The target is an extracellular membrane CFEM domain-containing protein from Zymoseptoria tritici.

Target sequence: MKLAALFVLAAAGAALADKAGYYCAGLTGPQFDGICAQLKQQKSSRTSGVCCPYAGHLVELRKACENAKSDESTSLHPIPPTEDSGCD

Starting nanobody, numbered sequentially: QVQLQESGGGLVQPGGSLRLSCAASGSIRYILRNGWYRQAPGKQREQVATIDYAGTTNYADSVKGRFTISRDNAKNTVYLQMNSLKPEDTAVYYCNAVVITYSRHVEHSWGQGTQVTVSS

Computed backbone of the complex, before any changes:
Amino acid sequence: MKLAALFVLAAAGAALADKAGYYCAGLTGPQFDGICAQLKQQKSSRTSGVCCPYAGHLVELRKACENAKSDESTSLHPIPPTEDSGCD
Amino acid sequence: QVQLQESGGGLVQPGGSLRLSCAASGSIRYILRNGWYRQAPGKQREQVATIDYAGTTNYADSVKGRFTISRDNAKNTVYLQMNSLKPEDTAVYYCNAVVITYSRHVEHSWGQGTQVTVSS
């Protein structure tokens, strides 16, 4: 009886999902990394200037990016879903 | 680490056309976003047109239908086709790029600007 080898369902789905990564157009990498840390969101493990918001925190991150400079336009944008996001 | 070079500015009559170019070079892993901005004397710099990595474009209301942003990814070059030019379009035009560098950081880079003058 060799059916015990079919118990593999739990490992495949969880390891492939990354959080979405975002940058703030108009801010330097250190400036946006600072905002990311201040809001206690995850900074990218691979790319400086990329923030990985936890579920439910994207609106807060967007507002912080958009309000970061009073006299210049700044805006939040996703990065391509690649390994460069570093939001795993 | 990333250098941008604008070209294509000049003097043109109202109703005329110009095509601006912006070539990017240096430590570019890939480009997240390109933009054209302009600054007239005594005014703040304003966004004119942007194009992101997916090809999504945005335009200032004052230029919609007259200006077209485009990109040649093989040459890392972004263009601004400016048609039906008006005296109000007179400004220094700057290109901008947001890139991920080979050292894996987001870098914002600006060109030195090119003058566009629309006058009779």

All structures and binding outcomes here are computed by a model rather than measured.

## Mutant 1: L32I, R33N

With L32I and R33N, predicted affinity falls far below that of the starting nanobody, our first incumbent. In the binder's CDR1, Leu32 lies against target Tyr23, Ile79 and Pro80, and Arg33 against target His77. The mutant cannot be placed reliably, so whether altered branching or the lost reach of arginine is responsible remains open.

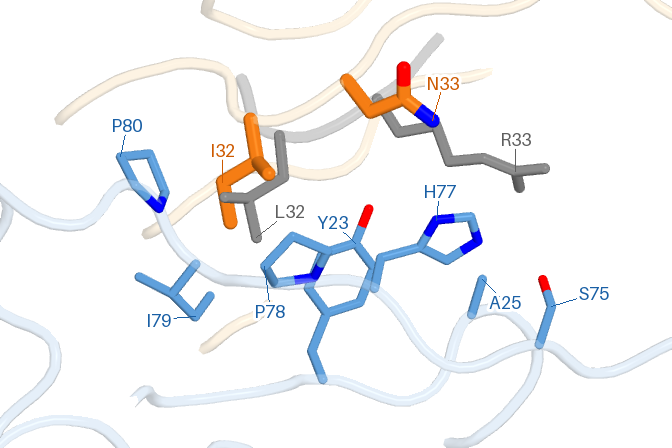
L32I and R33N near target Tyr23, His77, Ile79 and Pro80, with old side chains gray, new ones orange and target residues blue. Only one of the repeated predictions is pictured each time, with dashes for its possible hydrogen bonds; some don't hold up in repeat predictions, and the text doesn't count them.

## Mutant 2: Y53E, V98P

Judged against the incumbent, the Y53E/V98P mutant's predicted hold is looser. Binder position 53 in CDR2 still meets target Pro80, and position 98 in CDR3 still meets target Tyr23. The partners being unchanged, I suspect the chemistry: glutamate is a poor substitute for an aromatic ring against proline, and Pro98 removes a backbone NH and may distort CDR3.

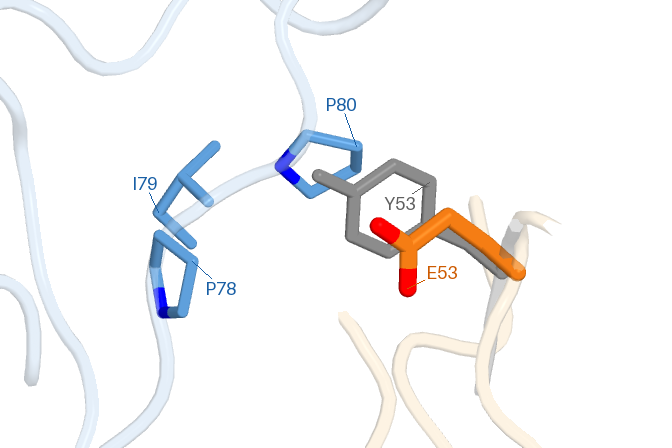
Y53E beside target Pro78, Ile79 and Pro80.

## Mutant 3: H105S, H108Y

Per the model, H105S with H108Y greatly enhances recognition, and this mutant becomes the incumbent. In CDR3, His105 rested on target Ser48, which serine only grazes. His108 contacted target Ala25 and Gly26 and hydrogen-bonded to the Gly26 and Leu27 backbone; tyrosine simply lies against Gly26.

Those local changes hardly explain the gain, but the binder may be seating differently. Its Val98 now reaches target Ala25 and its Ile100 reaches target Ile79 and Asp84, while CDR1 gives up some packing on Ile79 and Pro80.

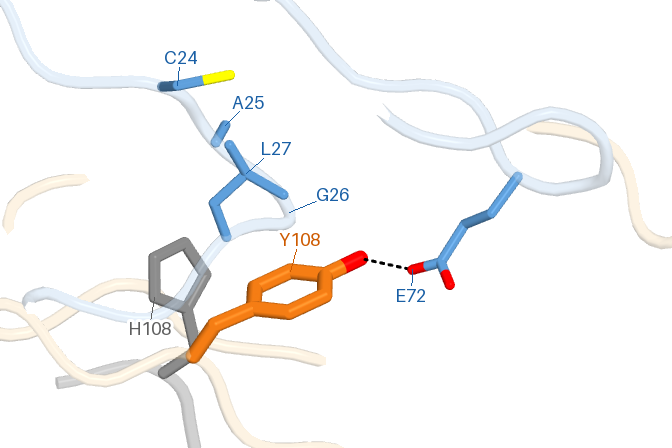
H108Y beside target Ala25, Gly26 and Leu27.

## Mutant 4: R33G

R33G, placed in the incumbent, shifts predicted binding unfavorably. The binder's Arg33 both packs against and hydrogen-bonds to target His77, whereas glycine makes no lasting contact. Neighboring CDR1 residues find new contacts, but binder Arg29 loses its salt bridge to target Asp84. The long polar side chain probably helps anchor this loop.

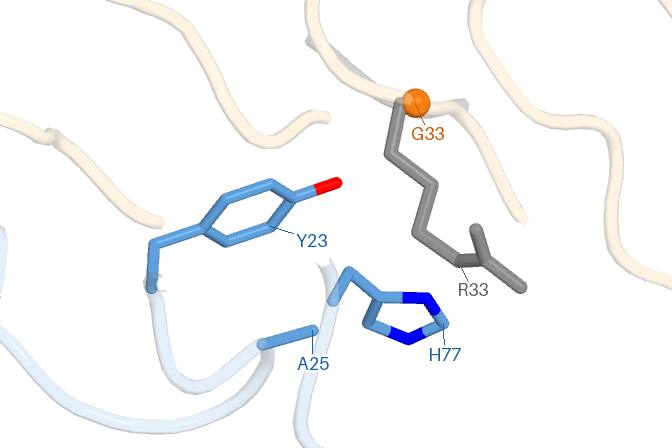
R33G near target Tyr23, Ala25 and His77.

## Mutant 5: Y30K, Y102P

The binder with Y30K and Y102P is predicted to outbind the incumbent, and replaces it. In CDR1, Tyr30 merely leaned on target Asp84; lysine forms a salt bridge with it and a hydrogen bond to target Thr82, a sensible match for an acidic loop. Binder position 102 makes no steady contact either way, though proline could stiffen CDR3. Either mutation might supply the gain.

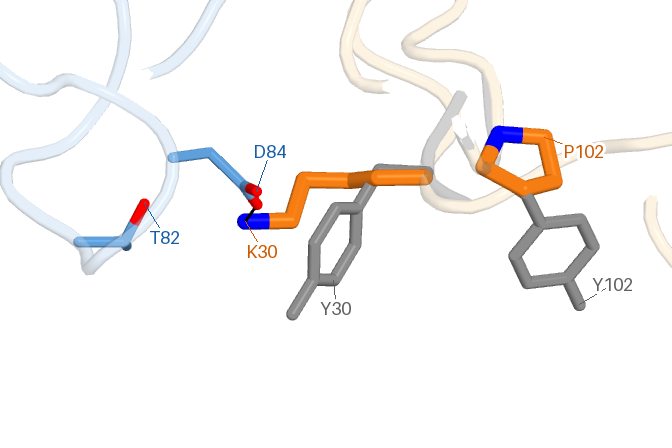
Y30K and Y102P, shown with target Thr82 and Asp84.

## Mutant 6: R29L, L32F

Against the target, the R29L/L32F form is predicted to perform worse than the incumbent. Leucine at binder position 29 gives up arginine's salt bridges to target Glu83 and Asp84. Phe32 keeps target Tyr23 and Ile79 and adds Pro80 and Glu83, but binder Lys30 switches from Asp84 to Glu83, and binder Ile100 and Arg104 also release Asp84. The extra packing apparently cannot make up for this.

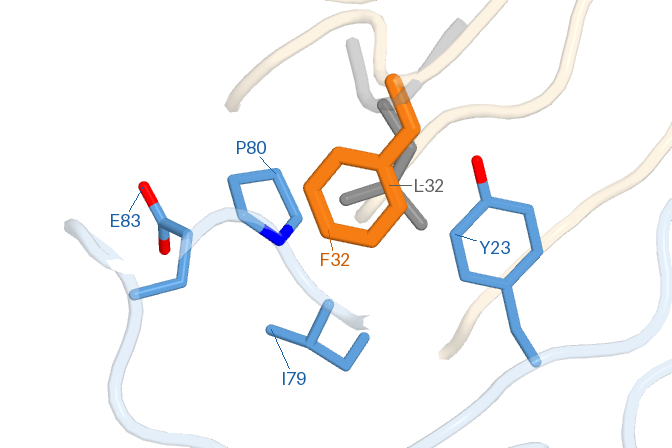
L32F among target Tyr23, Ile79, Pro80 and Glu83.

## Mutant 7: K30S, S105T

For K30S with S105T, predicted affinity stays level, so the incumbent stands. Binder Ser30 trades lysine's bonds to target Thr82 and Asp84 for a hydrogen bond to Glu83, while Thr105 sits more fully on target Ser48. Several binder contacts with Asp84 disappear without a net penalty, suggesting that the acidic loop can be engaged in more than one way.

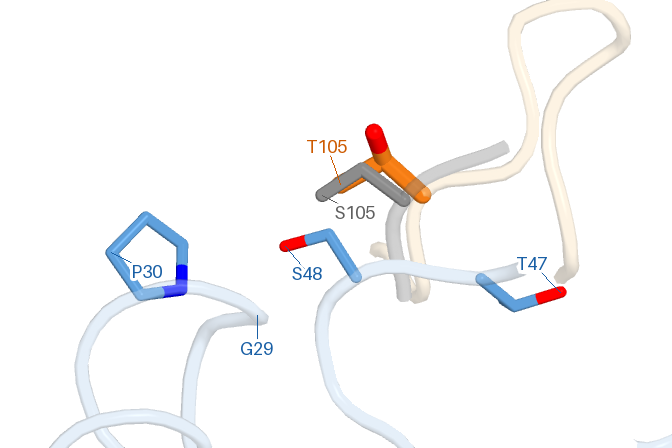
S105T beside target Gly29, Pro30, Thr47 and Ser48.

## Mutant 8: I100G, Y108V

The I100G/Y108V mutant's modelled hold is far looser than the incumbent's, and no dependable pose emerges. The binder's Ile100 spanned target Thr47 and Asp84, and its Tyr108 covered target Gly26. Shrinking both presumably strips CDR3 of two packing surfaces, though I cannot apportion the loss.

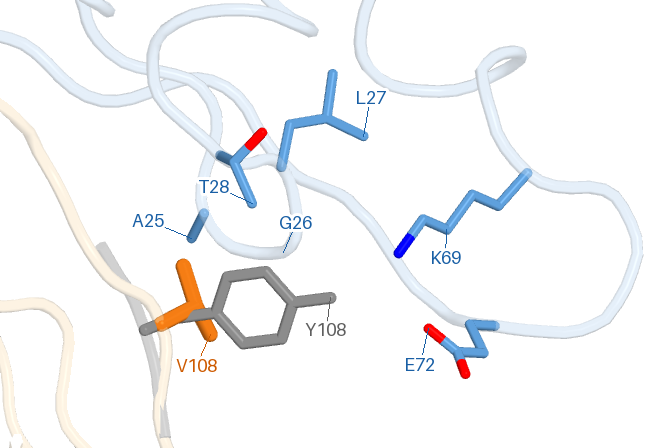
Y108V superposed on the incumbent's pose, near target Gly26, Leu27 and Lys69.

## Mutant 9: K30R, V98T

According to the model, K30R with V98T probably leaves recognition intact, and neither is kept. Binder Arg30 preserves the salt bridge to target Asp84 and packs against Thr82 instead of hydrogen-bonding to it. Thr98, shaped much like valine, retains target Tyr23 but loses Ala25. Both are conservative enough to do roughly the old job.

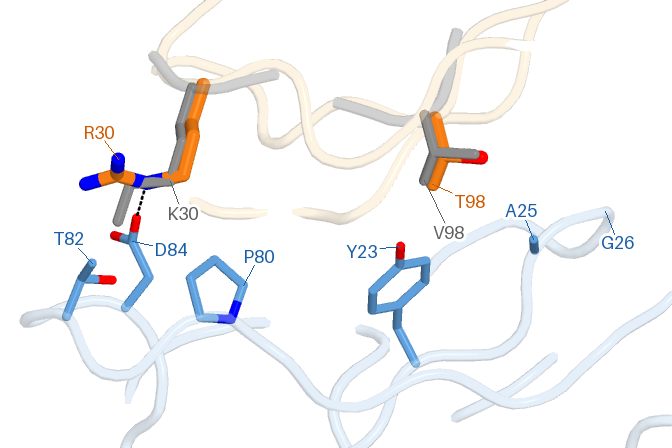
K30R and V98T with target Tyr23, Ala25, Thr82 and Asp84.

## Mutant 10: I100P, V106T

Introducing I100P and V106T shifts predicted binding sharply for the worse, leaving no trustworthy pose. Besides Ile100's packing on target Thr47 and Asp84, this disturbs binder Val106, which lies on target Gly49 and makes main-chain hydrogen bonds to Gly29 and Ser48. Proline could bend CDR3 out of register, or threonine's hydroxyl could be unwelcome at a nonpolar contact.

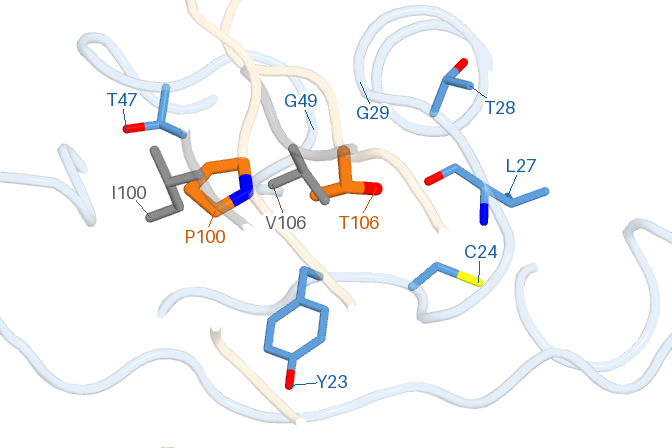
V106T and I100P superposed on the incumbent's pose, near target Gly29, Thr47 and Gly49.

## Mutant 11: S105T

The binder with S105T alone matches the incumbent in the prediction and is not retained. Threonine turns serine's glancing contacts into packing on target Ser48, and binder Tyr108 picks up target Thr28, to no net benefit. This suggests that K30S was also roughly neutral in mutant 7, so a positive charge at binder position 30 looks optional.

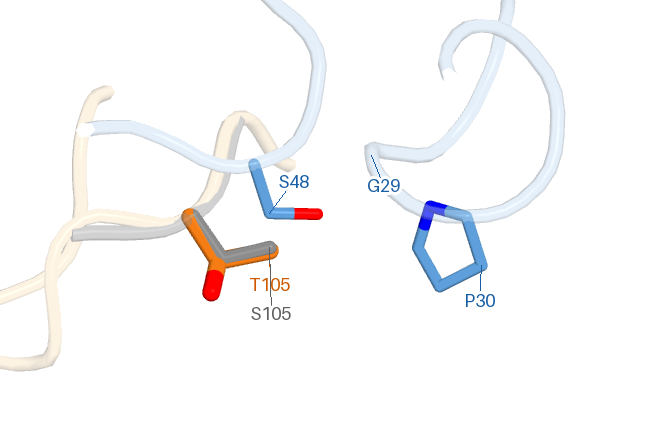
S105T next to target Gly29, Pro30 and Ser48.

## Mutant 12: I100L, R104W

The I100L/R104W form is expected to perform worse than the incumbent. Binder Leu100 contacts target Glu83 in place of Thr47 and Asp84. Trp104 keeps the backbone bond to target Ser48 and the packing on Arg46, and removes a like-charge clash with that arginine, but forfeits salt bridges to Glu83 and Asp84. Binder Arg29 and Lys30 lose Asp84 too, and these losses plausibly outweigh the relief.

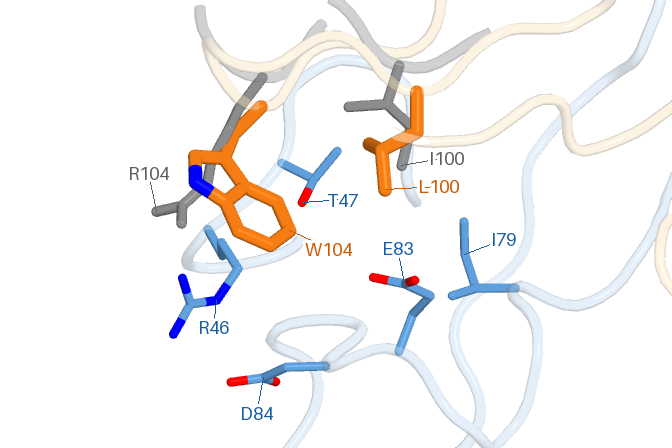
R104W and I100L among target Arg46, Thr47, Glu83 and Asp84.

## Mutant 13: E107D

For the E107D mutant, predicted affinity rises, making it the incumbent. The binder's Glu107 had no persistent partner, and aspartate only brushes target Thr28, so direct contacts explain little. The shorter side chain may help settle this stretch of CDR3 while keeping its charge.

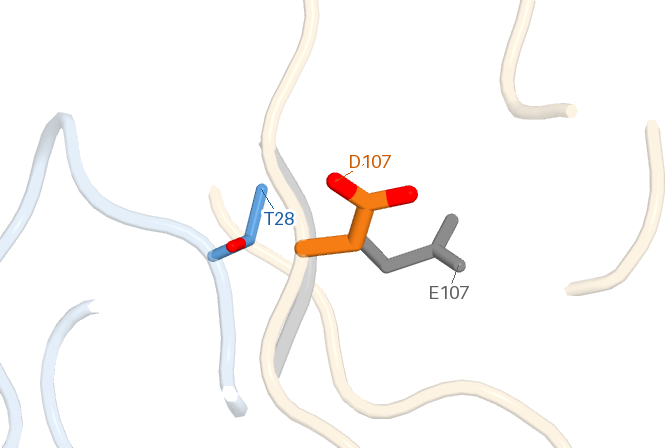
E107D beside target Thr28.

## Mutant 14: I100K, D107Q

With I100K and D107Q, the predicted hold is much looser than the incumbent's, and the model finds no convincing pose. Lysine might seem suited to target Asp84, but it replaces the branched hydrophobic group that also packed on target Thr47. Glutamine meanwhile undoes the favorable aspartate at binder position 107, near target Thr28. Both could contribute.

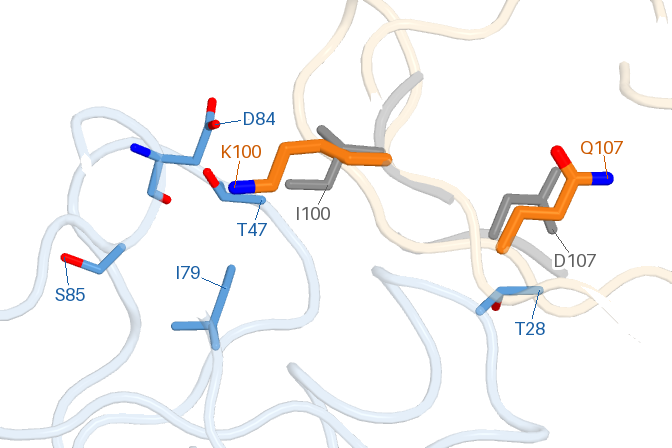
I100K and D107Q superposed on the incumbent's pose, near target Thr28, Thr47 and Asp84.

## Mutant 15: L32W

Per the model, L32W probably impairs recognition. Tryptophan keeps leucine's contacts with target Tyr23, Ile79 and Pro80 and adds Val50 and Glu83. However, binder Arg29 and Lys30 lose their bridges to target Asp84, and Lys30 leaves Thr82 and pairs with Glu83. As with phenylalanine earlier, a bulky ring seems to gain surface while displacing its neighbors.

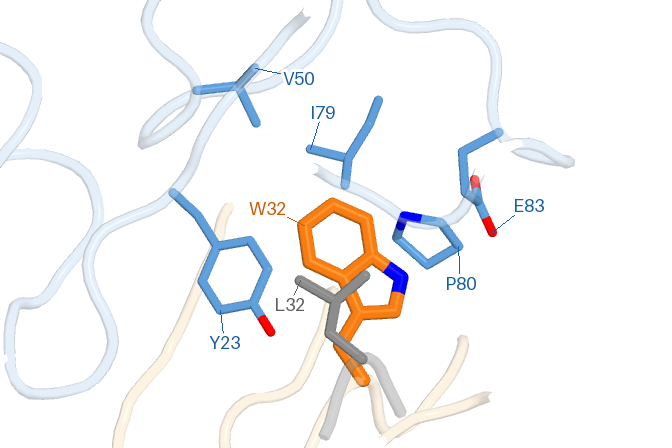
L32W among target Tyr23, Val50, Ile79, Pro80 and Glu83.

## Mutant 16: K30D, S105V

K30D and S105V together move predicted binding in the unfavorable direction. Binder Asp30 loses lysine's bonds to target Thr82 and Asp84 and puts a negative charge near Glu83. Val105 packs on target Ser48 but cannot make the hydrogen bond that serine forms in this incumbent. Since serine at 30 and threonine at 105 were tolerated, charge repulsion and the missing hydroxyl are both reasonable suspects.

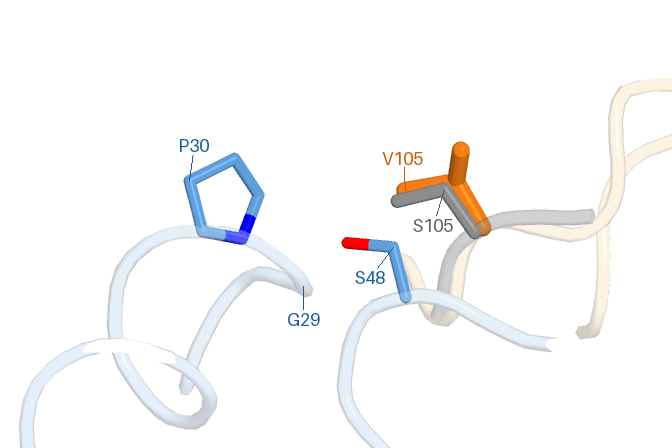
S105V beside target Gly29, Pro30 and Ser48.

## Mutant 17: V98I

The binder with V98I is computed to match the incumbent, which stays. Isoleucine touches the same target residues as valine, Tyr23 and Ala25. Taken with the threonine result, this suggests the site accepts various β-branched side chains without rewarding an extra carbon.

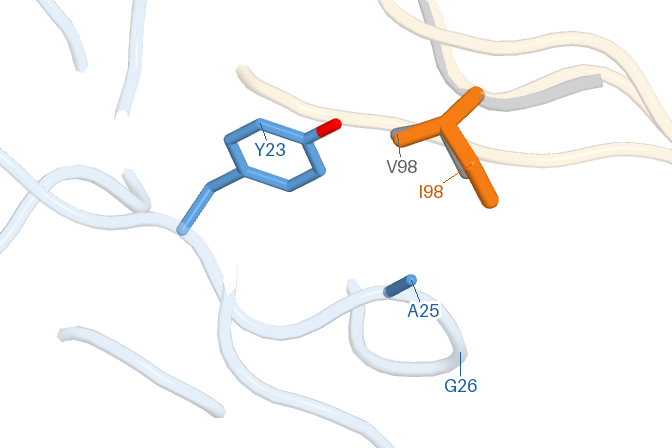
V98I against target Tyr23, Ala25 and Gly26.

## Mutant 18: V106N

The V106N form performs far worse than the incumbent in the model, with no credible pose. Asparagine could in principle keep binder Val106's backbone bonds to target Gly29 and Ser48, so the side chain evidently matters. I infer that nonpolar packing on target Gly49 supports that backbone pairing, which also fits the loss in the mutant carrying V106T.

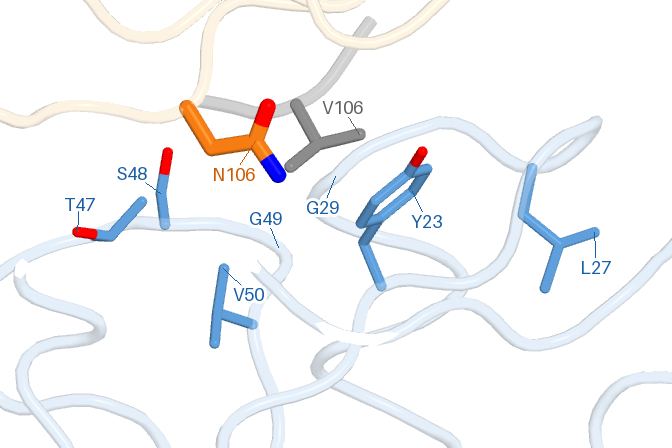
V106N superposed on the incumbent's pose, near target Gly29, Ser48 and Gly49.

## Mutant 19: K30R, Y108H

For K30R with Y108H, predicted affinity falls, and the incumbent remains. Binder His108 still covers target Gly26 and Leu27 but lacks the hydrogen bond that Tyr108 now makes to target Lys69. Arg30 keeps target Thr82, adds Pro80 and pairs with Glu83 instead of Asp84, while binder Ile100 leaves Thr47 and Asp84. Arginine was tolerated before, so losing tyrosine is the likelier cause, although it is not isolated here.

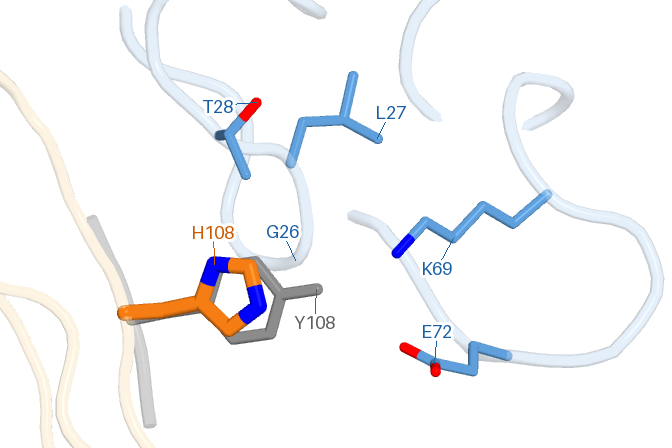
Y108H near target Gly26, Leu27 and Lys69.

## What the target wants

The best design is mutant 13, which carries Y30K, Y102P, H105S, E107D and H108Y. It has a confidently modelled interface and is predicted to bind far better than the start.

Final sequence: QVQLQESGGGLVQPGGSLRLSCAASGSIRKILRNGWYRQAPGKQREQVATIDYAGTTNYADSVKGRFTISRDNAKNTVYLQMNSLKPEDTAVYYCNAVVITPSRSVDYSWGQGTQVTVSS

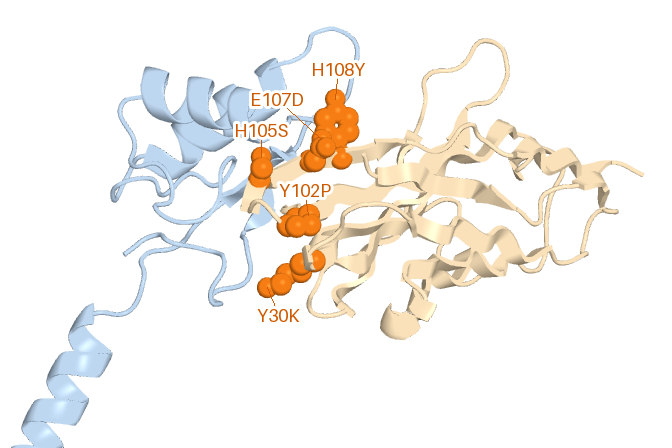
The final complex, with the target pale blue, the binder pale orange and side chains that differ from the start as orange spheres.

The predictions favor a CDR3 whose backbone pairs with target Gly29 and Ser48, supported by nonpolar Val106 on target Gly49. Around it, they favor a small hydroxyl residue at binder position 105, aspartate over glutamate at 107, and tyrosine at 108 to cover target Gly26 and Leu27 and reach Lys69. Binder Ile100 is best left alone: every mutant replacing it lost ground, though each carried a second mutation.

The target's Tyr23, Ala25, Ile79 and Pro80 appear to suit moderate hydrophobic bulk, with leucine at binder position 32 and a β-branched residue at 98, alongside Tyr53 on Pro80. Target His77 favors the reach of binder Arg33. Acidic Glu83 and Asp84 are served by binder Arg29, Arg104 and Lys30, the last apparently replaceable by arginine or serine.

The clearest things to avoid are a polar amide at binder position 106, tryptophan at 32 and glycine at 33. Paired mutations also argue against an acid at 30 and removing the positive charge at 29 or 104. Added contacts alone do not ensure better predicted binding.